A helical minibinder against a fibronectin type-III domain of CD45

The binder covers a patch of beta strands and adjoining loops on a fibronectin type-III domain of human receptor-type tyrosine-protein phosphatase C, or CD45. The surface offers exposed backbone, aromatic and aliphatic side chains, and several charges. All structures and binding effects described here are computed, and no binder has been made or tested.

The target sequence is: PPSQVWNMTVSMTSDNSMHVKCRPPRDRNGPHERYHLEVEAGNTLVRNESHKNCDFRVKDLQYSTDYTFKAYFHNGDYPGEPFILHHSTSYNS

The starting binder, with 94 residues, is: DEERRGAREYRRLVDEYQRETLREMDVMDGGAGREEKIAEARRYLRFLDRFGRELREAARRSRHERLRGFARQFQRNKEESVEEDRRELRRLEQ

Predicted starting complex, target first:
């Protein structure tokens, strides 16, 4: 399986939107190159995105809400261990 | 209380990590010259070393699971990140 993605960041781009970036894992160990982002509110998966670059723009999140962002690489056969960061949205002003 | 203190510490440490990492990404992925990239790569390597010690100490003092989890994944990730950053630095210096 691939190694973990690294240098993950989650930045607010508005009160209810986030920009998630990361760097490729050192060891991809397979032919495909897909990045996945899972976004959870509590235990509920609210977004599940797949891109070829580790660059996700997550819009229209609930305001004043705590989210968990899990990013990982998938090499076509196996997913890598996710990198996990928590970030809250702001209130609607 | 201890939960609020842990949450504030988590936010502070993650903010520091993200600020320094985004700065490095902007320089390395942008149009900066070779010497500027070398300087930034060296700065970021020093930051990772110092930050890793700071984060480990904070996690040792805290029962806040998000902070402890961040420390565990940072430690696991740091060795790979340092190896990739050193490889890039060596390539730039050629």
């Amino acid at each position: 399986p691939p190694s973990q993605v690294w240098n993950m960041t989650v930045s607010m781009t508005s009160d209810n939107s986030m920009h998630v970036k990361c760097r490729p894992p050192r060891d991809r160990n397979g032919p495909h190159e897909r990045y996945h982002l899972e976004v959870e509110a509590g235990n509920t998966l609210v977004r599940n995105e797949s891109h070829k670059n580790c660059d996700f723009r997550v819009k229209d999140l609930q305001y004043s809400t705590d989210y968990t962002f899990k990013a990982y690489f998938h090499n076509g056969d196996y997913p890598g261990e996710p990198f996990i960061l928590h970030h809250s949205t702001s209130y609607n002003s | 209380d201890e939960e609020r203190r842990g949450a504030r510490e988590y936010r502070r440490l993650v903010d520091e990590y993200q600020r320094e990492t985004l700065r490095e990404m902007d320089v390395m992925d942008g149009g900066a010259g070779r010497e500027e990239k070398i300087a930034e790569a060296r700065r970021y390597l020093r930051f990772l070393d110092r930050f890793g010690r700071e984060l480990r100490e904070a996690a040792r003092r805290s029962r806040h699971e998000r902070l402890r989890g961040f420390a565990r994944q940072f430690q696991r990730n740091k060795e790979e990140s340092v190896e990739e950053d050193r490889r890039e630095l060596r390539r730039l210096e050629q």

The binder's first helix runs along target residues N7 to V10 and reaches R23 and H86. Its third helix covers target F83 to H86 and the loop around W6. Each round makes one edit to the current lead, initially the starting design.

The opening round assesses R76K, whose predicted binding is on par with that of the current lead. The arginine, in the third helix, only grazes target Q4 and E81, while lysine forms a salt bridge with E81. Such a pair may be worth little when water competes for both charges. The edit is not kept.

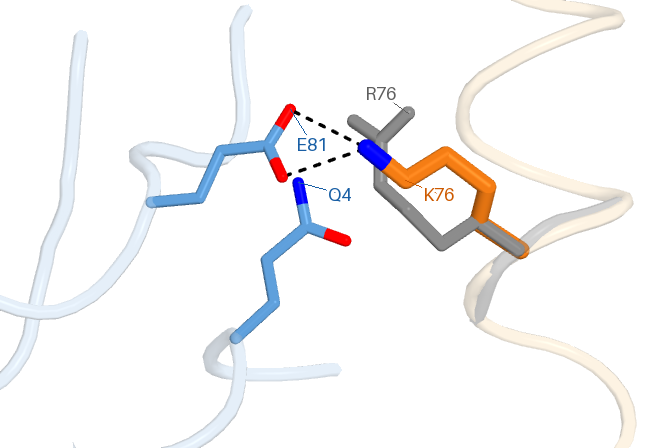
R76K beside target Q4 and E81, with the old side chain gray, the new one orange and target residues blue, as in all close-ups. Here and below, any dashes link polar atoms that lie close in one sampled model; the description keeps to bonds found in a majority of the models.

For M25I, the computed verdict is weaker binding. Methionine extends from the first helix to target N7, C22 and R23, whereas isoleucine merely brushes R23. Binder N77 also loses its contacts with target V5 and W6. The shorter, branched side chain probably cannot span the gap, and methionine stays.

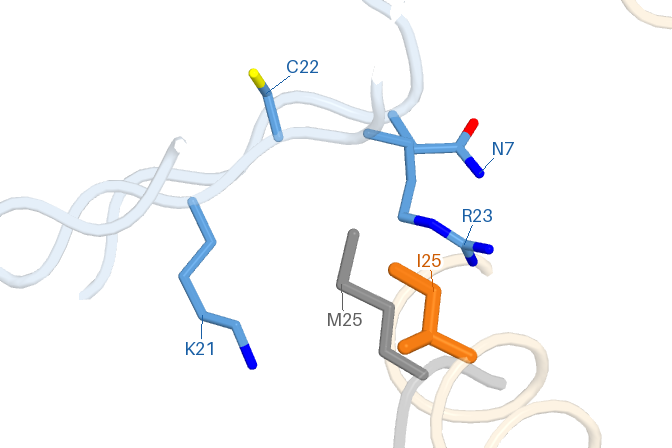
M25I with target N7, K21, C22 and R23.

The Q73E variant is predicted to bind less well. In the third helix, glutamine lies against target F83 and I84 and hydrogen-bonds to the I84 backbone. Glutamate gives up these contacts for a hydrogen bond to Q4. It lacks the amide's ability to donate a hydrogen bond, which may be what this strand requires. The edit is dropped.

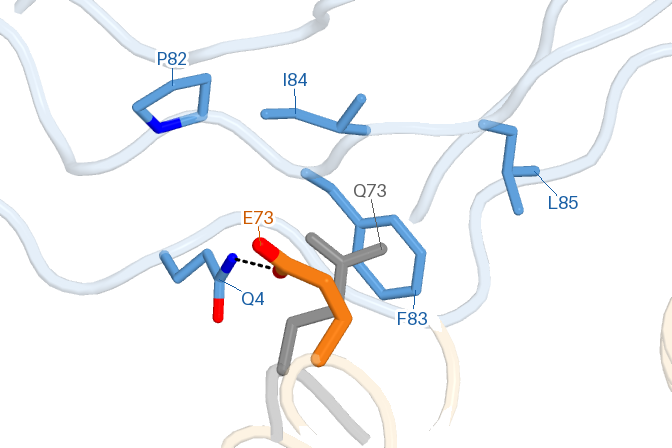
Q73E with target Q4 and P82 through L85.

Carrying D29H, the binder is about unchanged in predicted binding. The first helix loses its salt bridges from D29 and E24 to target R23, and histidine finds no lasting partner. However, binder D85 now pairs with R23, and binder R76 with target E81, which may compensate. Aspartate remains.

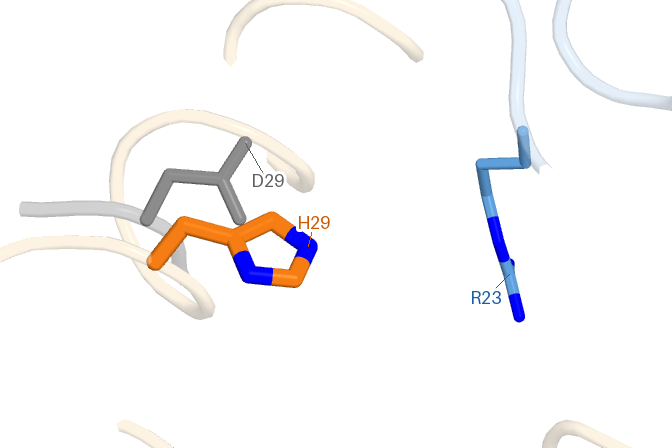
D29H near target R23.

Next comes F70Y, with modelled binding weaker than that of the current lead. Either ring rests against target F83 and L85 from the third helix. Binder Y17 gains a hydrogen bond to target N7, while binder M25 loses touch with it. The contacts give no clear cause, though a hydroxyl may be unwelcome beside such nonpolar partners. Phenylalanine stays.

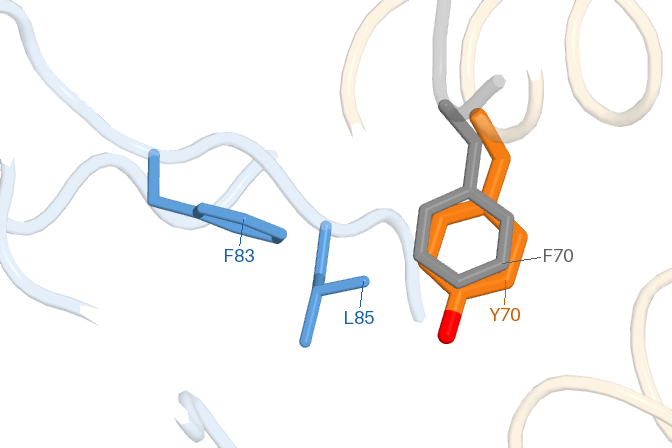
F70Y with target F83 and L85.

The prediction for Q73L is a decline in binding. Leucine preserves the packing against target F83 and I84 but cannot hydrogen-bond to the I84 backbone. Binder N77 also loses its bond to target V5, and binder R87 approaches the like-charged target R26. Since glutamate and leucine both forfeit the I84 bond, it is the likeliest common cause. Glutamine is retained.

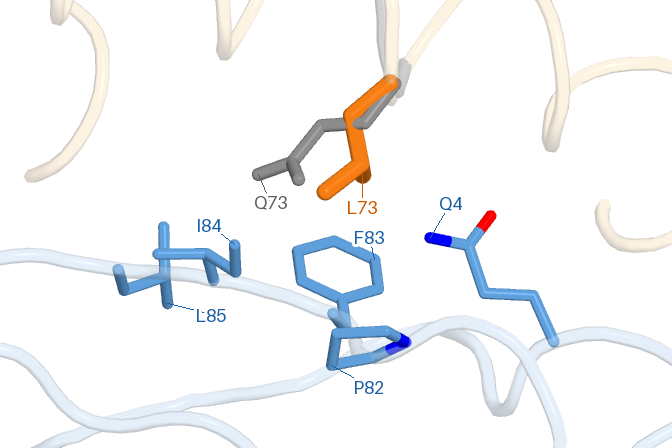
Q73L with target Q4 and P82 through L85.

With L22Y, the binder is expected to hold the target less tightly. Leucine in the first helix touches target T9. Tyrosine keeps that contact, adds a hydrogen bond to T9 and reaches K21, while binder M25 parts from target N7. The larger ring may disturb its neighbour's fit, and the edit is discarded.

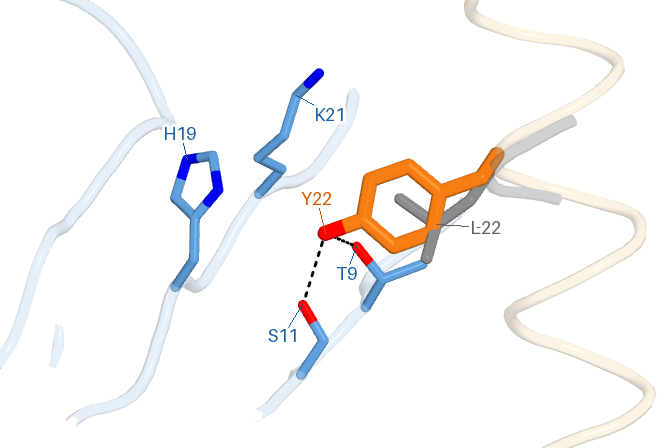
L22Y with target T9, S11, H19 and K21.

Carrying Q18T, the binder improves in predicted binding. Glutamine in the first helix contacts target T9 and V10 and hydrogen-bonds to the V10 backbone. Threonine touches only T9, and binder Y44, in the second helix, loses its hydrogen bond to target N7. These losses do not explain the gain, although a short side chain has less freedom to surrender on binding. This variant becomes the current lead.

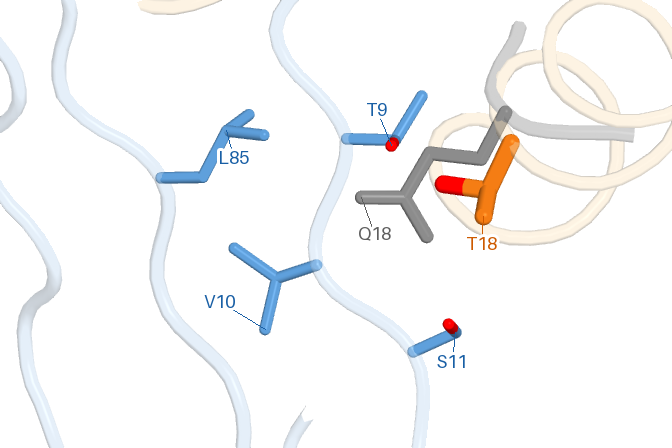
Q18T with target T9, V10, S11 and L85.

The Y10L variant has predicted binding far weaker than that of the current lead. Tyrosine, early in the first helix, lies against target H86 and hydrogen-bonds to its backbone, while leucine scarcely reaches it. Binder R66 also loses its salt bridge to target D66 and its hydrogen bond to H86. The tyrosine appears to organize this whole end of the interface, and it stays.

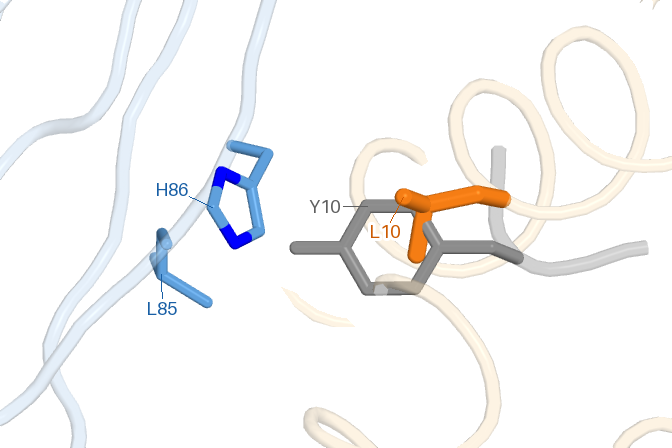
Y10L with target L85 and H86.

For G69Q, the computed verdict is little change in binding. Glycine in the third helix has no persistent target contact. Glutamine reaches target I84, but binder N77 comes away from target W6, so gain and loss may cancel. The edit is not adopted.

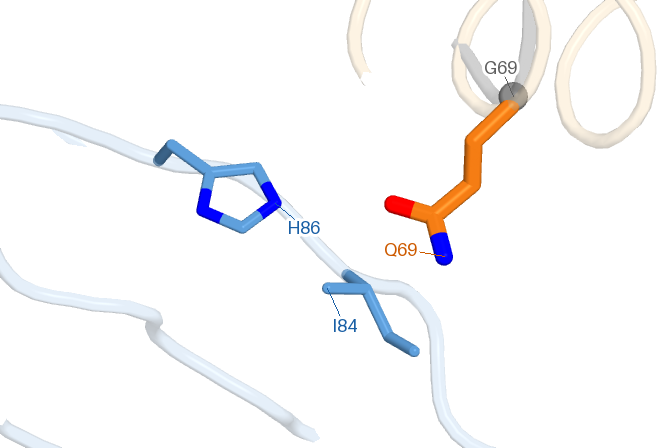
G69Q with target I84 and H86.

The E83D variant is predicted to bind about as well as the current lead. Glutamate, late in the third helix, is only marginally in touch with target R26, and aspartate forms a salt bridge with it. As with R76K, a new ion pair seems to add little, and the edit is set aside.

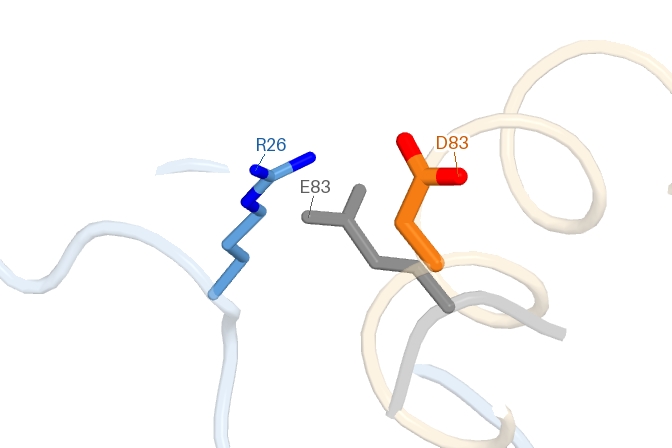
E83D near target R26.

Carrying T21V, the binder gains in modelled binding. Both side chains sit against target N7 and T9 from the first helix, but valine has a methyl in place of the hydroxyl. Threonine made no hydrogen bond to the target, so a nonpolar group of the same shape is plausibly easier to bury. Binder Y17 adds packing against target M8, and binder Y44 recovers its bond to N7. The current lead is now Q18T+T21V.

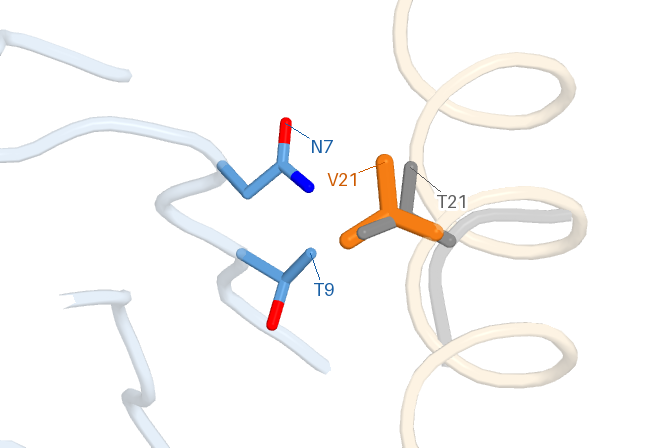
T21V with target N7 and T9.

The following round examines N77L, whose predicted binding roughly matches that of the current lead. Asparagine in the third helix hydrogen-bonds to target Q4 and touches W6 and F83. Leucine packs against all of these without the bond, and binder E80 loses its hydrogen bond to the target R26 backbone. Nonpolar contact may offset the polar losses. Asparagine remains.

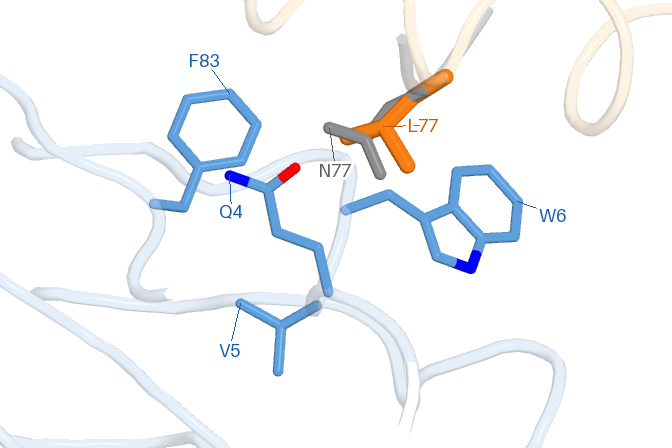
N77L with target Q4, V5, W6 and F83.

For E84H, the computed verdict is stronger binding. Both residues meet target W6 from late in the third helix, where a largely neutral ring may suit the indole better than a carboxylate does. Binder E80 also trades its backbone hydrogen bond to target R26 for a salt bridge with that residue. The edit is kept, giving Q18T+T21V+E84H.

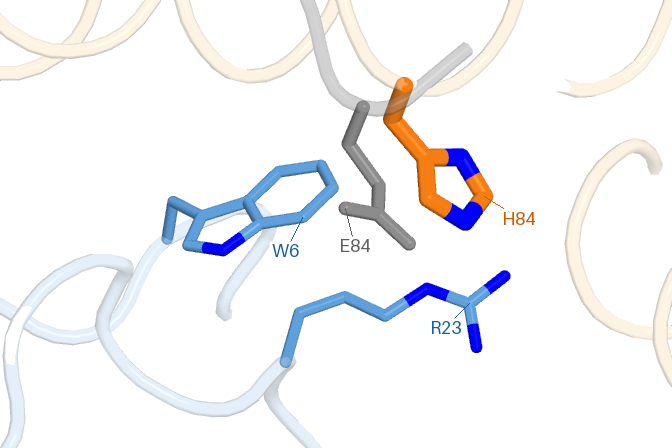
E84H with target W6 and R23.

Applied to this newer lead, G69Q is again predicted to bind about the same. Glutamine reaches target I84 as before, this time with no loss elsewhere. That suggests the added contact is simply worth little, and glycine stays.

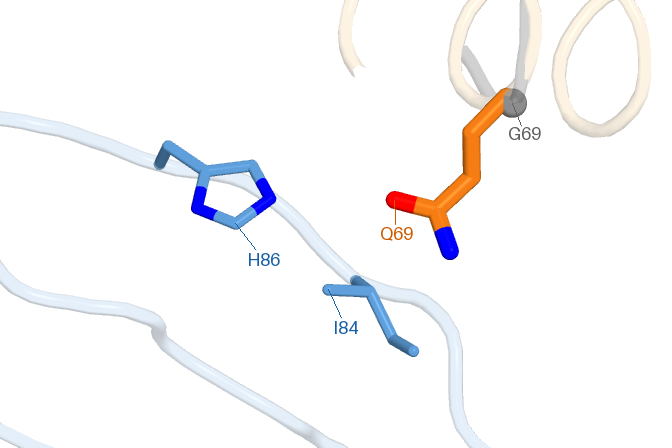
G69Q in the newer lead, with target I84 and H86.

Carrying R76M, the binder is essentially unchanged in expected binding. In the current lead, the arginine hydrogen-bonds to target Q4 and forms a salt bridge with E81. Methionine only skims Q4. Together with R76K, this suggests that charge here contributes little, and the edit is not kept.

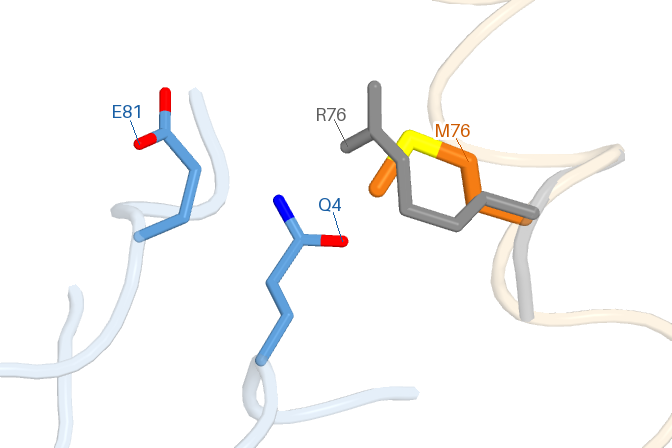
R76M with target Q4 and E81.

The best design overall is Q18T+T21V+E84H, predicted to bind far better than the starting binder through a confidently modelled interface.

Its sequence is: DEERRGAREYRRLVDEYTREVLREMDVMDGGAGREEKIAEARRYLRFLDRFGRELREAARRSRHERLRGFARQFQRNKEESVEHDRRELRRLEQ

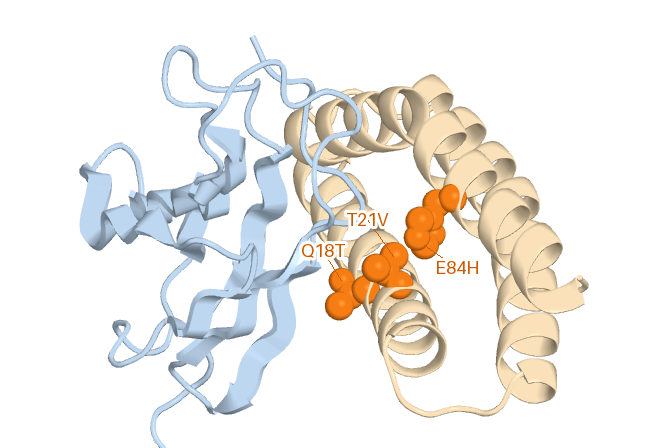
The final complex, with the target pale blue, the binder pale orange and side chains that differ from the start as orange spheres.

Against this target, the predictions favor a binder that hydrogen-bonds to exposed strand backbone while packing beside it. Binder Y10 does this at target H86, supported by binder R11 and R66, and binder Q73 does it at target I84. Binder position 70 prefers phenylalanine beside target L85, and position 25 the reach of methionine toward target C22 and R23. Over target N7 and T9, compact side chains fare best, with threonine at binder position 18, valine at 21 and leucine at 22. Beside target W6, histidine is favored over glutamate at position 84.

The substitutions to avoid, by these predictions, are leucine at binder position 10 above all, then glutamate or leucine at 73, isoleucine at 25, and tyrosine at 22 or 70. Positions 29, 69, 76, 77 and 83 tolerate the edits tried, and an extra salt bridge or contact alone is a poor guide to predicted affinity.